Target, VOC domain-containing protein, from Bacteria: MNDAPPHSIAAILPCSDLDASTAFYEKLGLSVVSDYGSYRLLEDGKGWQLHLTNESQPTWPERDQNPFGLYLYTERVADLAGAVRDAILGPVKAPTHKPWGMYEFALSDPDETLVRVGWPSRLME
Starting binder, a 90-residue minibinder and the first baseline: GLEMKKENLKEAAEIMIEVVELLGSDDPKIKKGLKQSKEIASNALGMSEEELQKNKQIAIEIRMLLTPAAGTNVKLVTMLEEVDAKLNQV

Predicted complex (target, then binder):
């Protein structure tokens, strides 16, 4: 089997609890493809790539926020919103059409990484 | 009806005021948005349908300005999701 990586990019996220973060991203359709104990590689098989690590804990300034965010593009945005409904930020527990042209929703991962999931409004049926 | 729309616009503007105050920004565009949001919050309950839709558009412009300012701050983003829900009901 040829396992050459694609021409792509992956985010590397520090995590306080690898299992909690893994469970969170698994709800979004990512799966662990490699597990090195303190470092895990997750992929959705369609282009999303994420590395989770607890070898270095977040040492961000005491600013009451994680400065990192992810935007996940998928036409399955509505299906994924259903899978994570209770965790969606704000009172509408579904994607909404934003004035900037995206049909999207937002989440907080266990370390307060902002995760947005969306698709262009004009491409939704 | 119209009364619920006025209440939603007022509440959206009030939340945007709170977001701007939490940001503490010196950016002139954000300070202008604060002034506009205060004006909308003060006037919303007395607006005609025409005024309401004009001010809804102004509120949407302010809301779009606040997207990059809130950045990845989960608390501010959550507050802005509530603004979006209120504006969608105007």
């Amino acid at each position: 089997m040829n396992d050459a990586p694609p021409h792509s990019i992956a985010a590397i996220l520090p995590c306080s609890d690898l299992d909690a973060s893994t469970a969170f991203y698994e709800k979004l359709g990512l799966s662990v493809v490699s597990d090195y104990g303190s470092y895990r590689l997750l992929e959705d098989g369609k282009g999303w790539q994420l590395h989770l690590t607890n070898e270095s804990q977040p040492t961000w300034p005491e600013r009451d926020q994680n400065p990192f965010g992810l935007y996940l593009y998928t036409e399955r945005v509505a299906d994924l919103a259903g899978a994570v409904r209770d965790a969606i930020l704000g009172p509408v527990k579904a994607p909404t059409h934003k004035p900037w042209g995206m049909y999207e929703f937002a989440l907080s991962d266990p370390d307060e990484t902002l995760v947005r999931v969306g698709w262009p409004s004009r491409l939704m049926e | 009806g119209l009364e619920m729309k006025k209440e939603n616009l007022k509440e959206a503007a009030e939340i945007m005021i709170e977001v701007v105050e939490l940001l503490g920004s010196d950016d002139p565009k954000i300070k202008k948005g604060l002034k506009q949001s205060k004006e909308i919050a003060s006037n919303a309950l007395g607006m005609s349908e025409e005024e309401l839709q004009k001010n809804k558009q102004i509120a949407i412009e302010i809301r779009m300005l606040l997207t990059p300012a809130a950045g990845t701050n989960v608390k501010l983003v959550t507050m802005l999701e509530e603004v979006d829900a209120k504006l969608n009901q105007v």

Every structure described here, and every stated effect on binding, comes from a computer model's prediction and not from a laboratory measurement.

The first design carries the replacement E81S, in helix 4 of the binder. It ranks far lower than the baseline. In the baseline, the binder's E81 lies against the target's L89 and forms salt bridges with the target's K98 and R116. S81 keeps only a light contact with the target's L89, G90 and P91, and both salt bridges are gone. The likely reason is that serine is short and uncharged, so it can neither reach as far nor pair with the two basic residues. The baseline keeps E81.

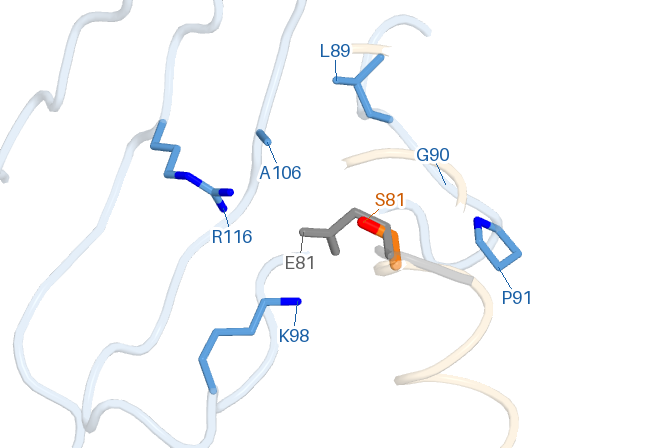
E81S in close-up, with the old side chain in gray, the new one in orange and the target's residues, among them L89, K98 and R116, in blue. Each close-up shows one of several predicted models, with close polar atoms joined by dashes; only those that persist from model to model count as bonds in the text.

The next design has V74W, also in helix 4. Predicted affinity falls. The binder's V74 sits against the target's L89, S108, E112 and L114. W74 still touches L89, S108 and E112, and gains a hydrogen bond to E112, but it loses L114. Elsewhere, the binder's T72 gives up its hydrogen bond to the backbone of the target's N66. Tryptophan is probably too large for a place that valine fills well, and the new hydrogen bond does not make up for the difference. V74 stays.

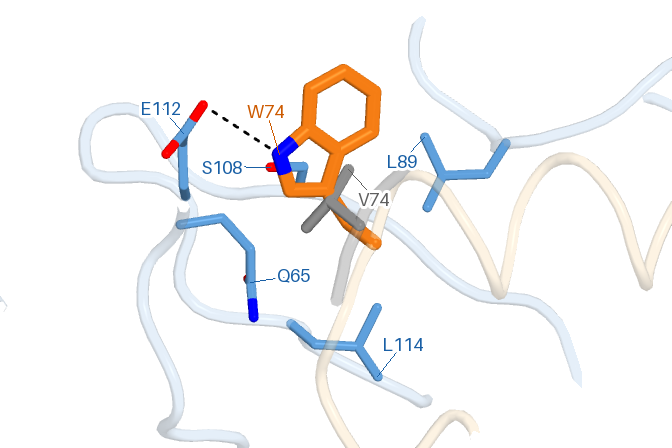
V74W in close-up, with the target's Q65, L89, S108, E112 and L114.

Helix 4 is changed again in the design with E81D. The calculation strongly disfavors it. The negative charge is still there, and so is the salt bridge to the target's K98, but the contact with L89 and the salt bridge to R116 are both lost. Aspartate is shorter than glutamate, which plausibly costs it the reach to hold all three target residues together. The baseline is unchanged.

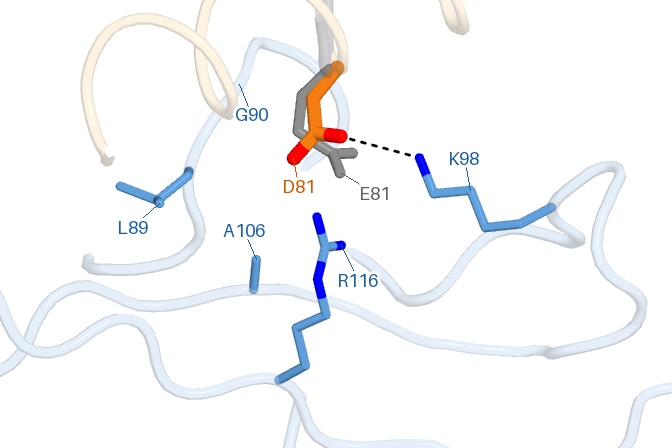
E81D in close-up, with the target's L89, G90, K98, A106 and R116.

A85T falls near the end of helix 4. This design is inferior by the score. In the baseline, the binder's A85 makes only light contact with the target's P91 and V92. T85 settles more firmly against P91, and the neighboring E81 of the binder picks up a contact with the target's G90. On paper the interface has gained, so the contacts do not explain the lower rank. A85 is kept.

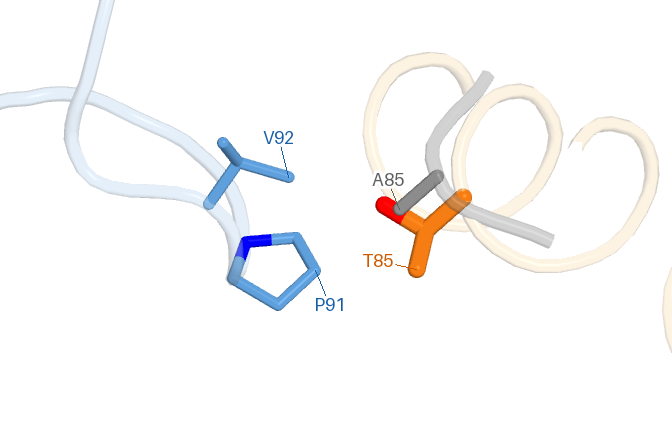
A85T in close-up, with the target's P91 and V92.

T67D moves to helix 3 of the binder. The design is expected to be a stronger binder than the baseline. T67 has only a slight contact with the target's W100. D67 lies against W100 more fully and forms a salt bridge with the target's R116. An acid facing a basic residue is a natural pairing, and that probably accounts for the gain. D67 is carried forward, and the design that holds it becomes the baseline.

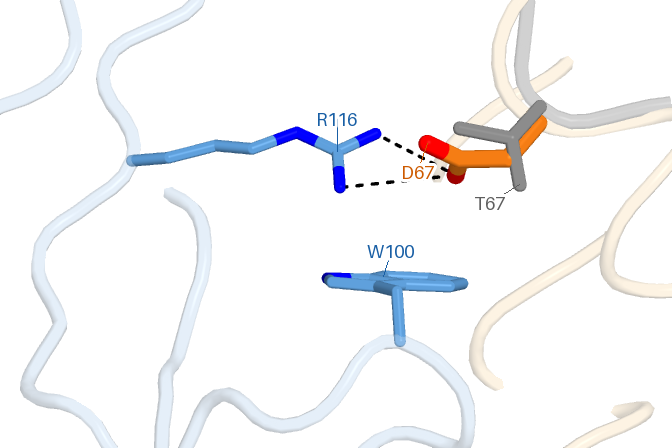
T67D in close-up, with the target's W100 and R116.

E81D now returns, this time beside D67. It ranks lower than the new baseline, plainly though not drastically. In this baseline the binder's E81 touches the target's L89 and bridges to K98, but no longer to R116. D81 keeps the bridge to K98 and loses L89. The shorter side chain again seems to be the cost, since the charge itself is unchanged. The baseline retains E81.

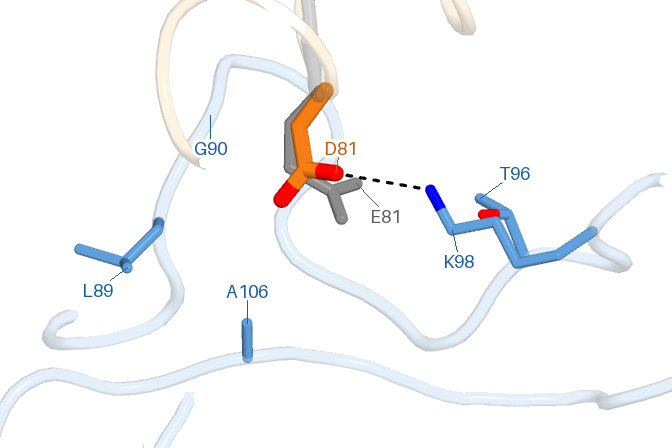
E81D beside D67 in close-up, with the target's L89, G90, T96, K98 and A106.

T72N sits in the loop that leads into helix 4. By the score it is level with the baseline. The binder's T72 makes a hydrogen bond to the backbone of the target's P67 and rests against P67, F68 and L114. N72 does all of this and also touches the target's G69. Both side chains are small and polar, which may be why they serve equally well. With no gain to carry forward, T72 remains.

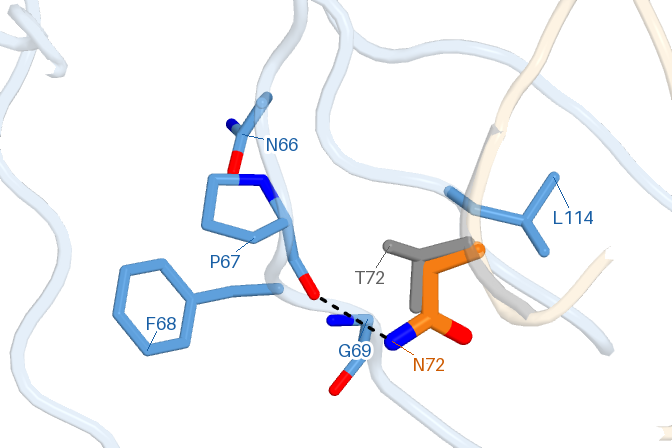
T72N in close-up, with the target's N66, P67, F68, G69 and L114.

V77W places a large aromatic side chain in helix 4. Predicted affinity falls. The binder's V77 rests against the target's L114. W77 spreads over A106, L114 and R116, while the binder's T72 swaps its contact with L114 for one with G69. The wider contact is not rewarded. One reading is that the bulk disturbs its surroundings, as the shift at T72 hints. V77 stays in the baseline.

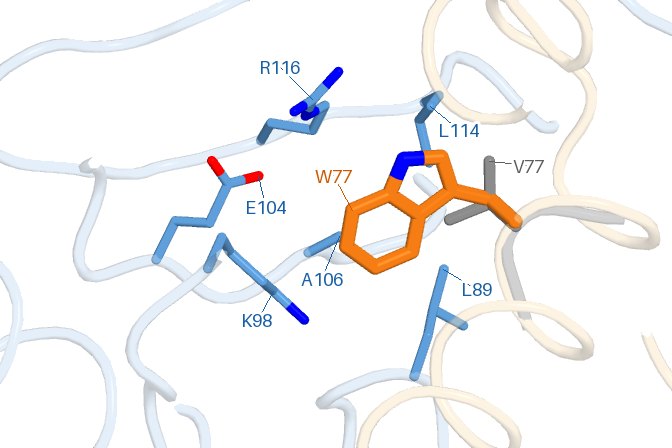
V77W in close-up, with the target's L89, K98, E104, A106, L114 and R116.

N73L is in the same loop as T72. The design is expected to be a much weaker binder. The binder's N73 lies against the target's Q65, a polar partner for a polar side chain. With L73 the model does not settle on a trustworthy placement of the binder, so no new contacts can be described. Exchanging a polar side chain for a greasy one beside Q65 may be the cause, but that is a guess. N73 is retained.

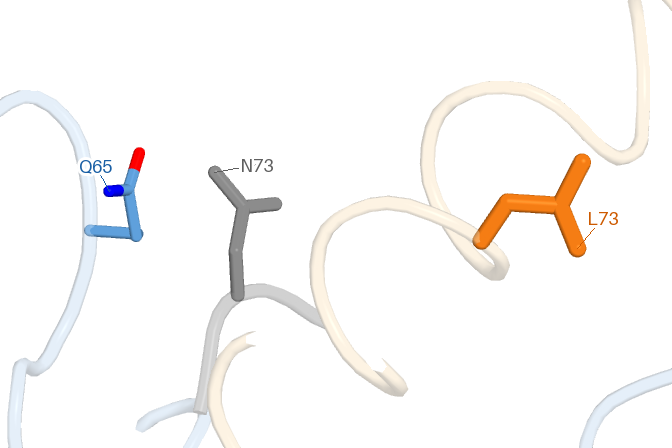
N73L in close-up, the variant laid onto the earlier design's pose, with the target's Q65.

V74K revisits the helix 4 position where tryptophan was placed earlier. It is disfavored by the calculation. K74 forms hydrogen bonds with the target's E112 and with the backbone of N66, and it still touches E112 and L114. The contacts of V74 with L89 and S108 disappear. A charged side chain probably suits this partly nonpolar spot less well than valine, even with an acid close by. The baseline still has V74.

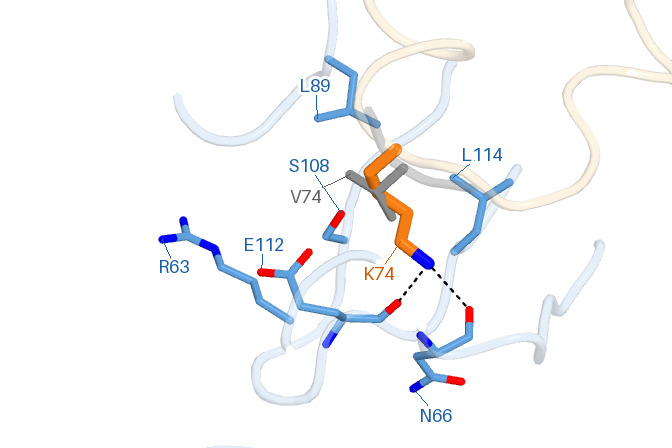
V74K in close-up, with the target's R63, N66, L89, S108, E112 and L114.

R63D is in helix 3 of the binder. This design ranks far lower. The binder's R63 lies against the target's W100, although its positive charge is also close to that of the target's K98. D63 removes the clash of like charges, yet it makes no lasting contact with the target at all. Losing the cover over W100 seems to matter more than relieving the repulsion. R63 remains for now.

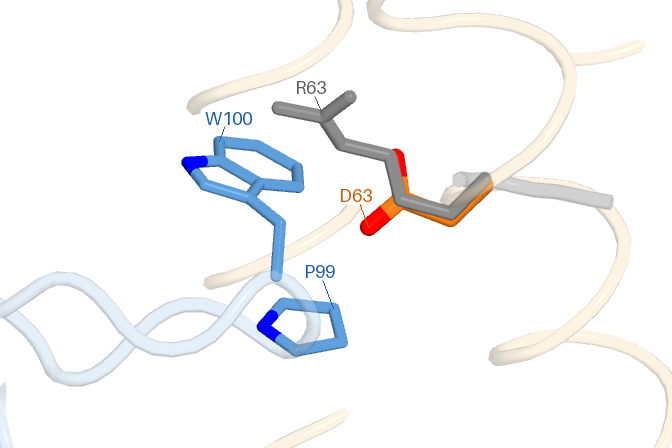
R63D in close-up, with the target's P99 and W100.

E81Q gives position 81 a side chain as long as glutamate's but without the charge. The score puts it on a par with the baseline. Q81 keeps the contact with the target's L89, adds one with G90, and exchanges the salt bridge to K98 for a hydrogen bond. Equal length and a polar end appear to be enough here. E81 is kept, since nothing is gained.

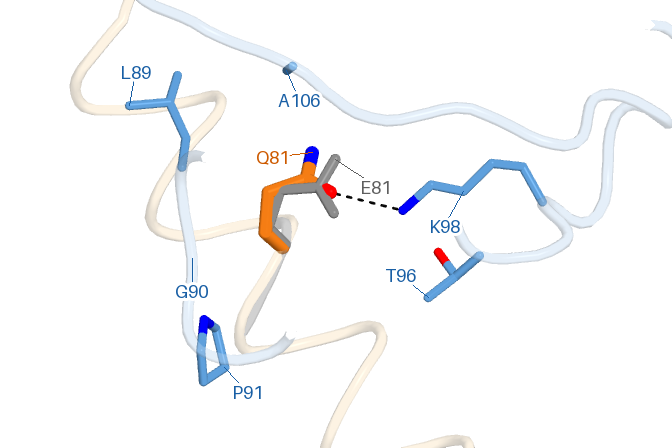
E81Q in close-up, with the target's L89, G90, P91, T96, K98 and A106.

G33A lies in helix 2, away from the target. Predicted affinity is essentially unchanged. Neither G33 nor A33 has a lasting contact with the target, so a neutral outcome is unsurprising. The baseline keeps G33.

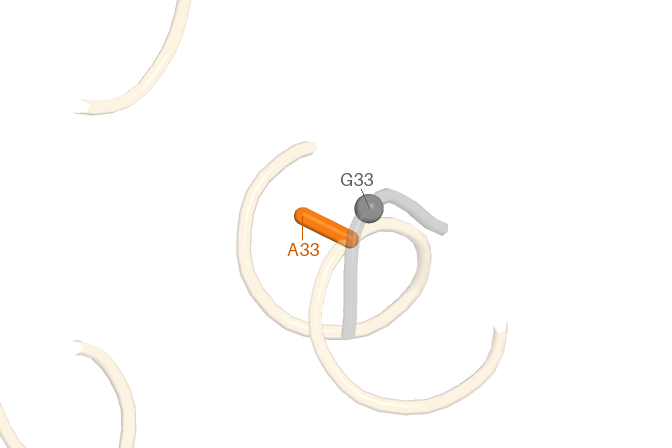
G33A in close-up, with no target residue near enough to be drawn.

I60W enlarges a nonpolar side chain in helix 3. It ranks about level with the baseline. I60 and W60 both rest against the target's P99, and the extra size brings no further partner, which fits the flat result. I60 is retained.

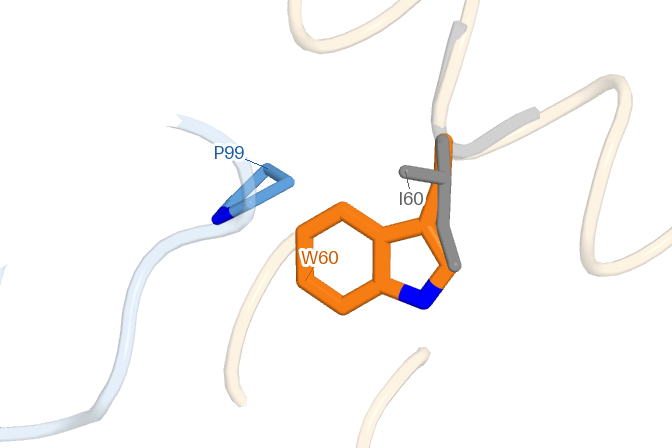
I60W in close-up, with the target's P99.

R63Y returns to the helix 3 position where aspartate was placed. The design is superior by the score. Y63 covers both P99 and W100 of the target, where R63 reached only W100, and it no longer sets a positive charge beside K98. Elsewhere, the binder's D84 gains a hydrogen bond to the target's T96. An uncharged aromatic ring probably suits a proline and a tryptophan better than arginine does. Y63 joins D67 in the baseline.

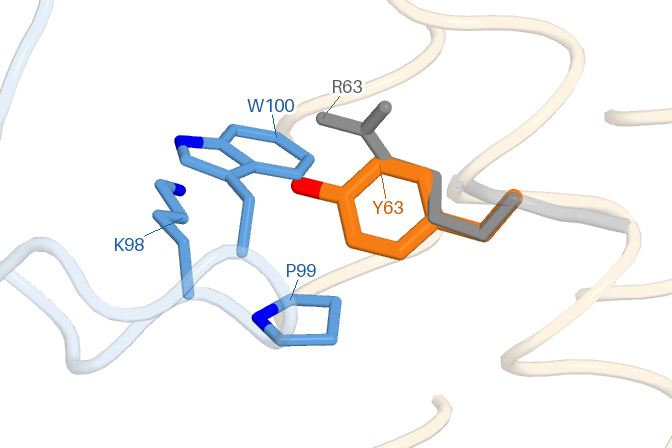
R63Y in close-up, with the target's K98, P99 and W100.

T78E is in helix 4. Its predicted affinity matches the baseline's. The binder's T78 makes slight contact with the target's L89 and G90, while E78 lies more firmly against L89. The closer contact makes no visible difference to the rank, and the contacts alone do not say why. T78 stays.

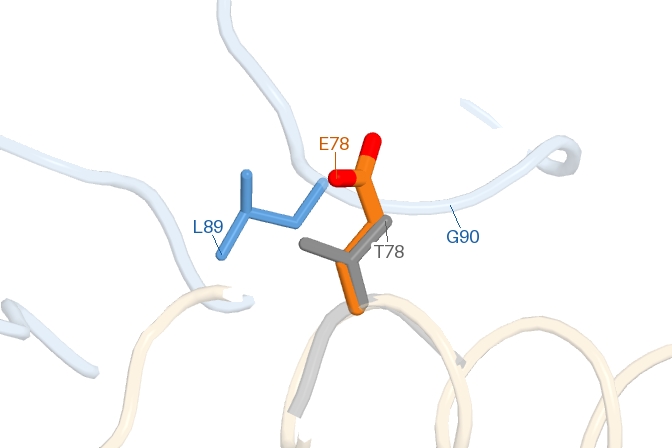
T78E in close-up, with the target's L89 and G90.

The overall best is therefore the baseline that carries T67D + R63Y, and it ranks far higher than the starting binder. The model places its interface with confidence.

Final binder: GLEMKKENLKEAAEIMIEVVELLGSDDPKIKKGLKQSKEIASNALGMSEEELQKNKQIAIEIYMLLDPAAGTNVKLVTMLEEVDAKLNQV

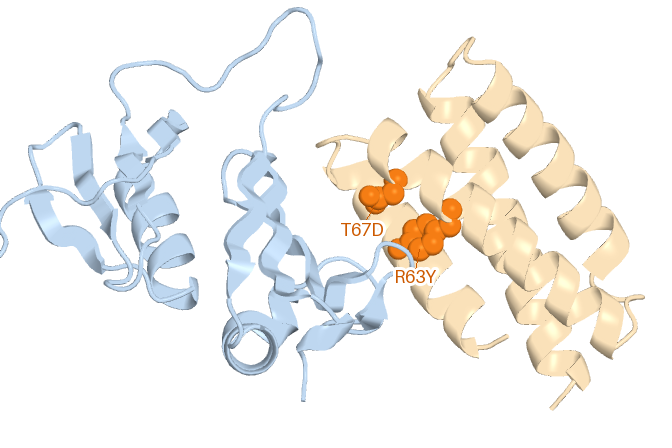
The whole final complex, with the target in pale blue, the binder in pale orange and the side chains that differ from the start shown as orange spheres.

What the predictions favor is a binder that presents helix 3, the loop after it and helix 4. On helix 3, position 63 calls for an aromatic side chain over the target's P99 and W100: tyrosine ranks above arginine, and aspartate far below. Position 67 favors an acid that can pair with R116, though only threonine and aspartate are compared. Position 60 accepts isoleucine or tryptophan against P99.

In the loop, position 72 takes a small polar side chain, threonine or asparagine, near P67 and F68. Position 73 favors asparagine beside Q65; leucine is strongly disfavored, for reasons the model leaves unclear.

On helix 4, position 81 needs length and a polar end to reach both L89 and K98. Glutamate and glutamine rank alike once D67 is present, while aspartate falls short with or without it. Positions 74 and 77 favor valine near L114, and tryptophan lowers the rank at both, as lysine does at 74. Alanine is preferred to threonine at 85, without a clear reason. M64, E82 and D84 also touch the target but are never varied, so their importance remains open.

The things to avoid are side chains too short to reach their partners, bulk where valine already fits, and the loss of cover over W100. More contacts do not by themselves mean a better predicted binder.